Mutating a helical minibinder against a MazG-like protein

The target is a MazG-like family protein, or possibly one domain of it.

Target sequence: MPNVPKDLDVAKRAKVIEWLKTEVIDQVSRLFKALWEGSTARVGDSLASLIMSSYILGRRLGLPYRELDDLLLEKLRKHKQEGHQLEEWYQDISALEEHMRKR

The binder is a 90-residue miniprotein.

Starting sequence: DDDDDDDDDDDDEEIREIIEFLIFLYSEFRRLVKAFRETAKESEDEEIKKYMKEKIDEAEKYAKLIIKRDLKKLGVPNPDEIIEAVDKLN

The site is a helical surface of the target. It runs from the charged Glu18 and Lys21, past the hydrophobic Val24, Ile25 and Val28, to the aromatic Phe32 and Trp36, and includes a separate patch around Trp89. The binder covers it with two helices, called the first and second below.

All structures here are computer models, and the changes in binding drawn from them have not been tested by experiment. Each design mutates the reference, meaning the best design so far, and is compared with it. The starting sequence is the first reference.

Design 1. I18V and M52V together cause a large decrease in predicted affinity. In the reference, Ile18 on the binder's first helix rests against target Trp89, and Met52 on the second lies over target Thr22 and Ile25. The mutant cannot be placed reliably on the target, so its contacts are unknown. Both side chains get smaller and may leave gaps, but their effects cannot be separated.

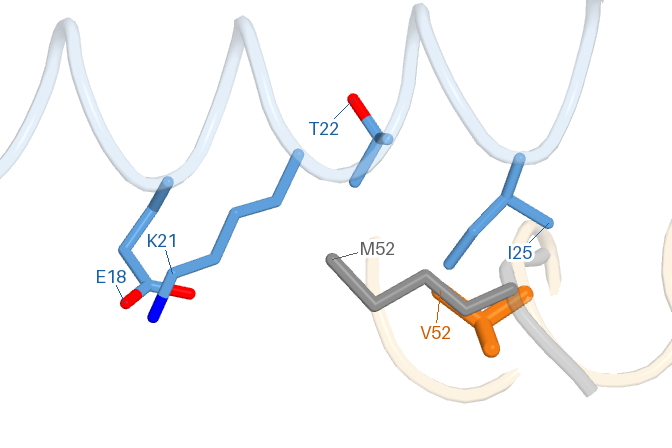
M52V beside target Glu18, Lys21, Thr22 and Ile25, with the old side chain gray, the new one orange and target residues blue. Dashes in these pictures mark polar contacts in a single prediction; the description keeps to bonds found in a majority of the models.

Design 2. With E17Y and I48D, predicted affinity decreases. Binder Glu17 only grazes the target, whereas Tyr17 hydrogen-bonds to target Gln85 and leans on Trp89. On the second helix, Asp48 forms a salt bridge with target Lys15, but brings a negative charge close to target Glu18, where Ile48 had simply nestled. The salt bridge from binder Glu42 to target Lys21 also disappears. Repulsion may outweigh the gains, though neither mutation is tried alone.

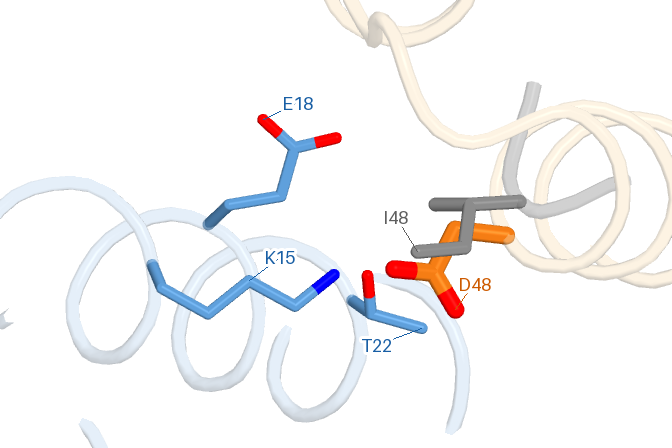
I48D with target Lys15, Glu18 and Thr22.

Design 3. K55E lowers predicted affinity. Lys55, on the binder's second helix, lies along target Asp26 and Ser29 and forms a salt bridge with the aspartate. Glu55 hydrogen-bonds to Ser29, while binder Glu58 loses its own bond to that serine. The likely cost is the charge reversal, which turns attraction to Asp26 into repulsion.

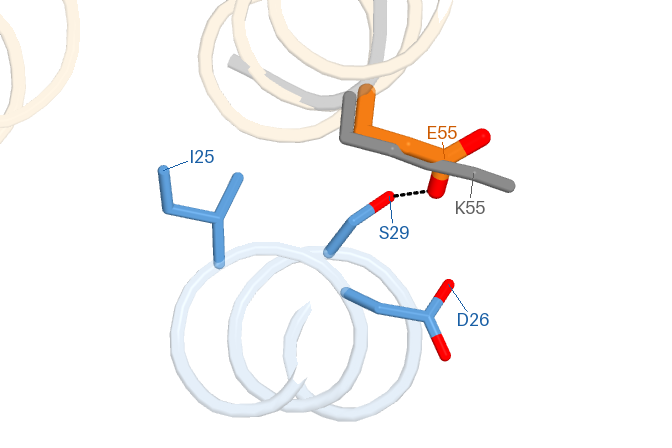
K55E with target Ile25, Asp26 and Ser29.

Design 4. F36Y brings a steep drop in predicted affinity. Phe36, on the binder's first helix, covers target Val24, Ile25 and Val28, but tyrosine retains only Ile25. Binder Met52 also loses Ile25, Lys55 loses Ser29, and the Glu42 salt bridge breaks. A hydroxyl is costly to bury without a hydrogen-bond partner, and here it probably pushes the ring off the hydrophobic patch.

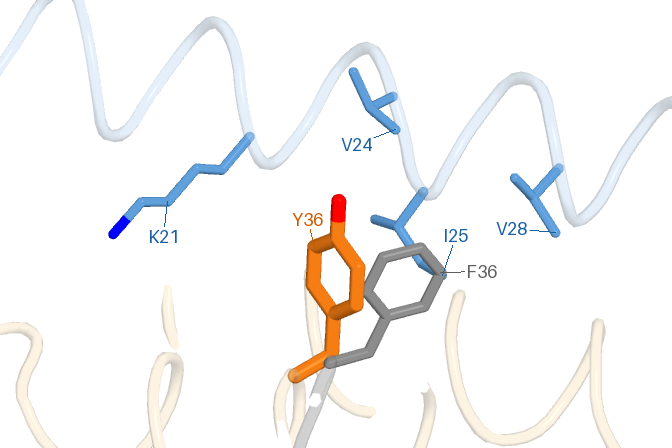
F36Y with target Lys21, Val24, Ile25 and Val28.

Design 5. The pair A63L and I66V leaves predicted affinity essentially unchanged, so the reference stays. Both sit on the binder's second helix. Leu63 touches target Phe32, as alanine did, while the shorter Val66 keeps target Leu35 and Trp36 but no longer reaches Phe32. Extra bulk at one position may make up for the loss at the other, or both changes may be harmless.

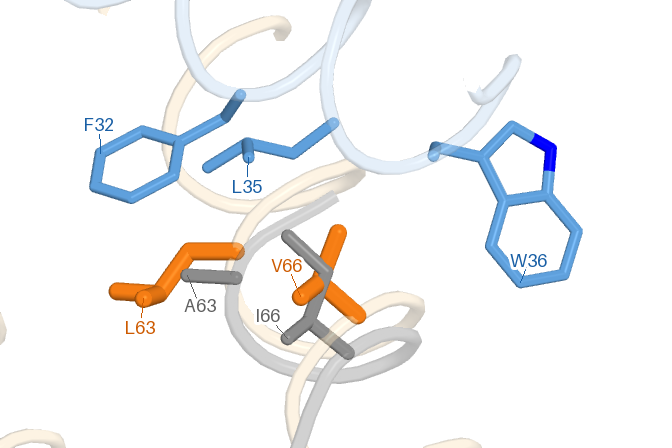
I66V and A63L with target Phe32, Leu35 and Trp36.

Design 6. Predicted affinity falls sharply with M52F. Binder Phe52 keeps methionine's contacts with target Thr22 and Ile25 and adds Lys21, so lost contacts do not explain the result. A rigid ring may fit poorly in a space that the slender, flexible methionine fills comfortably.

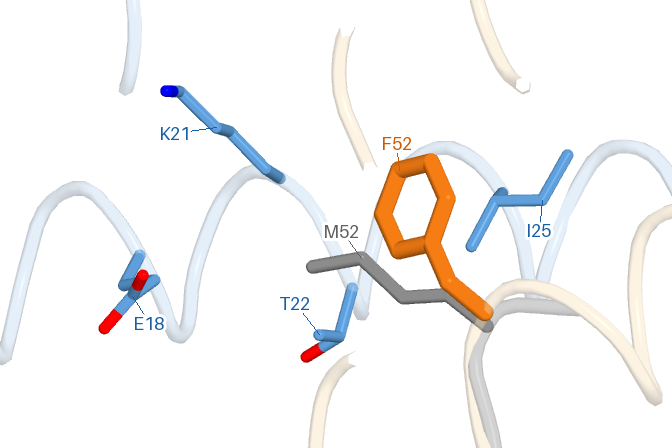
M52F with target Glu18, Lys21, Thr22 and Ile25.

Design 7. K53R increases predicted affinity, and this design becomes the reference. Neither lysine nor arginine at this position on the binder's second helix makes lasting contact with the target, so the interface offers no explanation. Arginine keeps the positive charge and might help stabilize the binder's own fold.

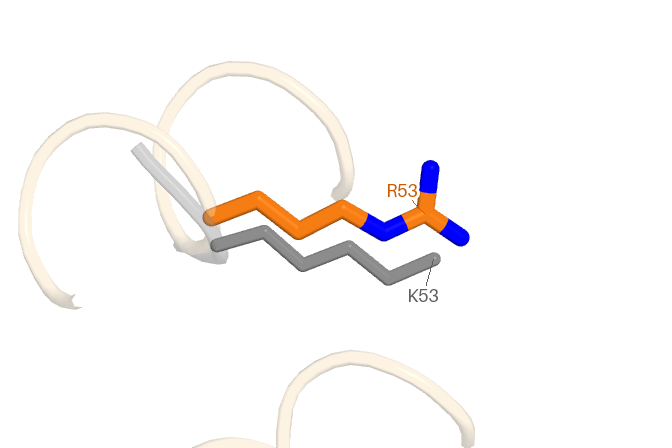
K53R, with no target residue near enough to be drawn.

Design 8. Y51N decreases predicted affinity substantially. Tyr51, on the binder's second helix, sets its ring against target Thr22, which the small, polar asparagine hardly reaches. Binder Lys55, a turn away, also loses contact with target Ser29. The ring seems to provide surface coverage that asparagine cannot, and asparagine is also a poor helix former.

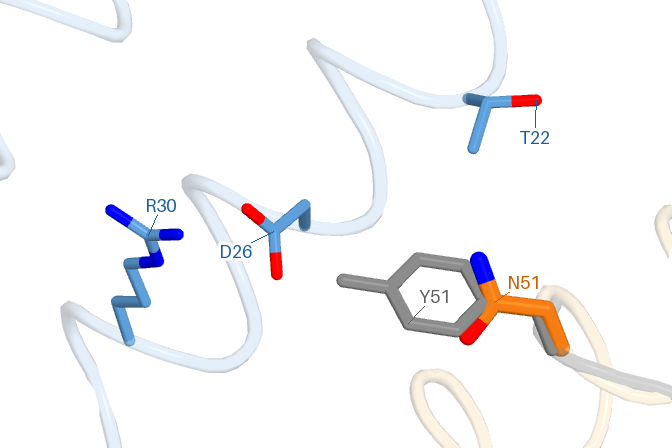
Y51N with target Thr22, Asp26 and Arg30.

Design 9. A large loss of predicted affinity follows A63V. Valine still touches target Phe32, but on the binder's first helix, Phe21 loses target Leu86 and Trp89, and Phe36 loses Val24. Size alone is an unlikely cause, since the larger leucine was accommodated in design 5, albeit alongside I66V. Valine branches right next to the backbone, which may crowd its neighbors and shift the helices.

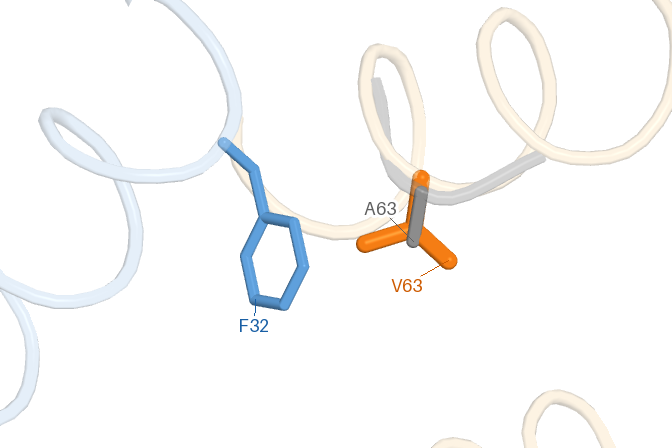
A63V with target Phe32.

Design 10. Combining E58H and A59T on the second helix reduces predicted affinity. Binder Glu58 hydrogen-bonds to target Ser29, whereas histidine only brushes it. Ala59 sits against the same serine, and Thr59 extends that contact to target Val28 and Phe32 and bonds to the Ser29 backbone. The lost glutamate bond, or a branched residue in a tight spot, could be responsible.

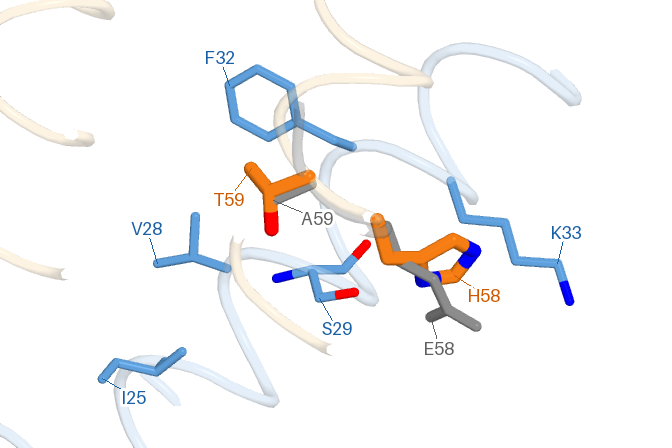
A59T and E58H with target Ile25, Val28, Ser29, Phe32 and Lys33.

Design 11. For L32Y, predicted affinity decreases greatly. Leu32, on the binder's first helix, makes only a glancing contact with target Val28, and tyrosine makes no persistent one. So small a change at the interface hardly accounts for the result. The larger, more polar side chain may instead disturb the binder's internal packing.

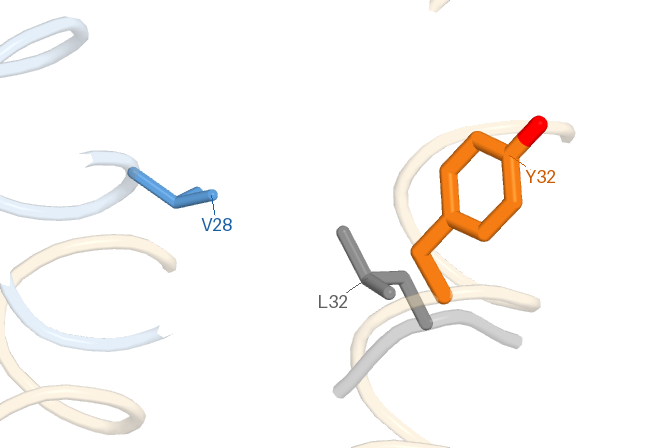
L32Y with target Val28.

Design 12. I18P has no appreciable effect on predicted affinity and is not kept. Proline rests against target Trp89, as the binder's isoleucine did. It usually disrupts helices, but may be tolerated this early in the first helix. This tolerance hints that M52V was the more damaging mutation in design 1, without proving it.

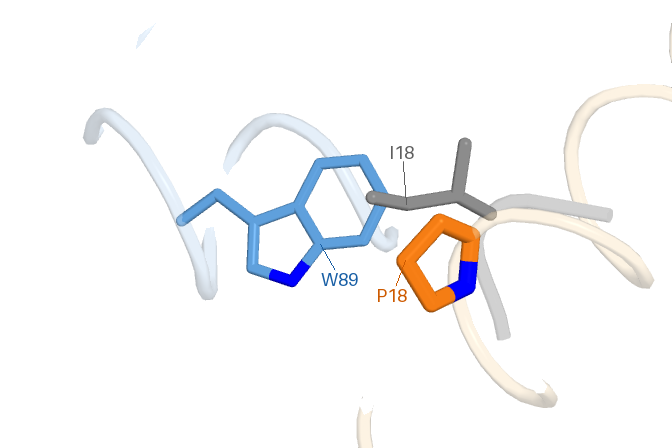
I18P with target Trp89.

Design 13. Predicted affinity increases with T39I and A63L, which join K53R in the new reference. On the binder's first helix, Ile39 meets target Lys21 as threonine did, and its hydrocarbon plausibly suits the nonpolar stem of the lysine. Leu63 keeps alanine's contact with target Phe32. Relative to the previous reference, binder Ile56 gains target Ile25 and Ala59 gains Phe32, while Lys55 loses Ser29. This suggests snugger hydrophobic packing, although neither mutation can be credited alone.

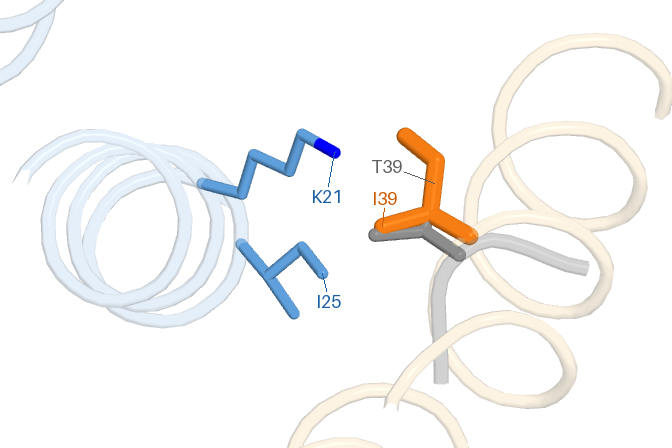
T39I with target Lys21 and Ile25.

Design 14. L65M with I66Y markedly weakens predicted affinity. On the binder's second helix, Met65 preserves leucine's contact with target Trp36. Ile66 fits among target Phe32, Leu35 and Trp36, but Tyr66 touches only Leu35. Farther off, binder Phe36 loses target Val24, Ile39 loses Lys21, and Ser43 loses its hydrogen bond to Glu18. The bulky tyrosine may lever the binder out of position, though the methionine could contribute.

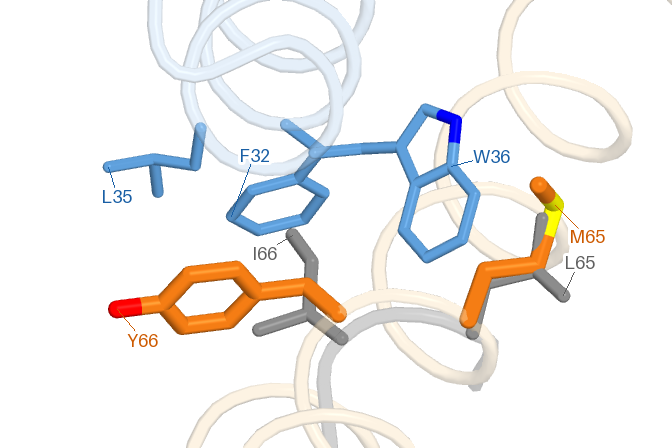
I66Y and L65M with target Phe32, Leu35 and Trp36.

Design 15. M52W produces a large fall in predicted affinity. Where the binder's methionine touched target Thr22 and Ile25, tryptophan spreads over Glu18, Lys21 and Ile25 and hydrogen-bonds to Thr22. However, binder Phe36 loses target Val28, Lys55 no longer lies against Asp26, and the reference's salt bridge from binder Asp45 to target Lys15 breaks. The ring appears to make its contacts at its neighbors' expense.

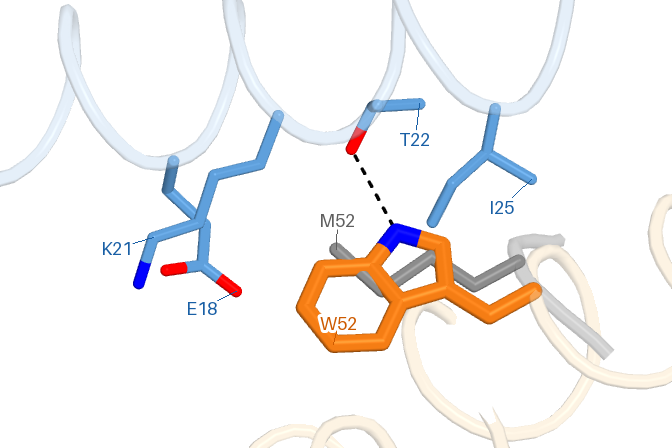
M52W with target Glu18, Lys21, Thr22 and Ile25.

Design 16. After D8E and I48T, predicted affinity is about the same, and neither is carried forward. Position 8, in the binder's acidic N-terminal tail, has no stable target contact with either residue. Thr48 gives up isoleucine's contact with target Glu18 and just skims Thr22. The Asp45 salt bridge is lost, while binder Lys55 regains target Ser29. Position 48 thus seems able to accept a small neutral residue.

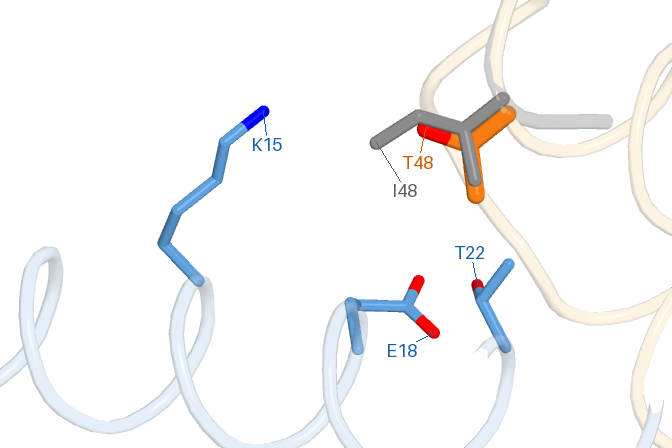
I48T with target Lys15, Glu18 and Thr22.

Design 17. M52R cuts predicted affinity severely. The binder's arginine still touches target Ile25, forms a salt bridge with Glu18, and hydrogen-bonds to Thr22 and the Glu18 backbone. Meanwhile, binder Ser43 loses its bond to Glu18, Asp45 loses Lys15, and Lys55 shifts its packing from Asp26 to Ser29, with a backbone hydrogen bond. The new bonds probably fail to repay the displaced ones and the cost of partly burying a charge. Together with the other replacements, this suggests a space closely matched to methionine's shape and nonpolar character.

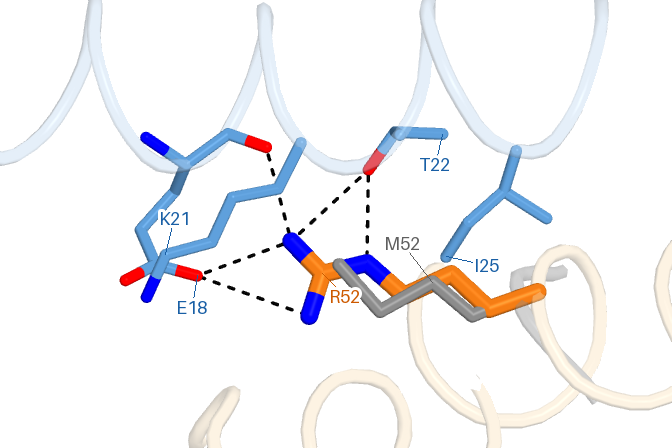
M52R with target Glu18, Lys21, Thr22 and Ile25.

Design 18. F24K and E47D lead to a large decrease in predicted affinity. These positions, on the binder's first and second helices respectively, have no consistent target contact before or after, so the cause is not visible at the interface. Losing the phenylalanine could loosen the fold, and aspartate favors helices less than glutamate does.

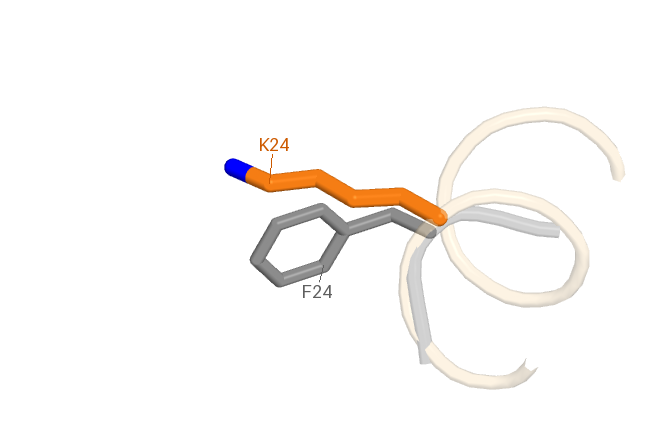
F24K, with no target residue close enough to be drawn.

The best design overall is design 13, which carries T39I, K53R and A63L. Its predicted affinity is higher than that of the starting sequence, and its interface is modeled with confidence.

Final sequence: DDDDDDDDDDDDEEIREIIEFLIFLYSEFRRLVKAFREIAKESEDEEIKKYMREKIDEAEKYLKLIIKRDLKKLGVPNPDEIIEAVDKLN

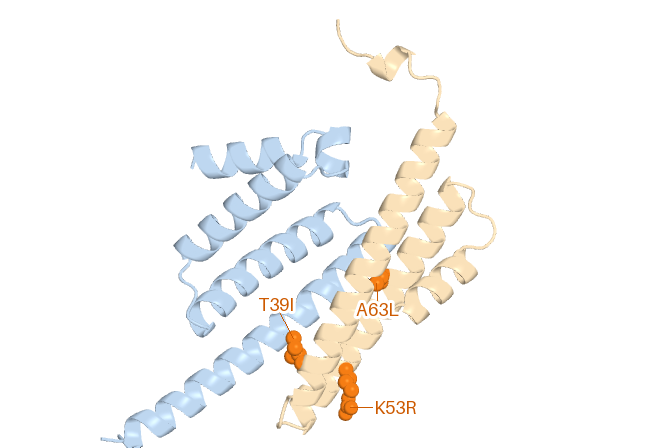
The whole final complex, with the target pale blue, the binder pale orange and the side chains that differ from the start as orange spheres.

Against this target, the predictions favor a closely fitted hydrophobic center. Binder Phe36 covers target Val24, Ile25 and Val28 and does better without a hydroxyl. Position 52 favors flexible methionine over Thr22 and Ile25, with the ring of Tyr51 beside it. Target Phe32, Leu35 and Trp36 are best served by aliphatic residues at binder positions 63 and 66, with Phe29, Tyr62, Leu65 and Arg69 completing the cover. Binder Phe21 and the more tolerant position 18 meet target Trp89. Ile39, next to target Lys21, is favored in combination with Leu63.

Around this center, the predictions favor a positive residue at binder position 55 facing target Asp26, and keeping the Glu58 and Ala59 pair at target Ser29. Residues with little or no target contact matter too, with Leu32 and Arg53 preferred. The models argue against aromatic or charged residues at position 52, valine at 63 and, less certainly, tyrosine at 66 or an acid at 48 near target Glu18. Extra contacts from a single side chain are a poor guide to predicted affinity, especially when they displace those of its neighbors.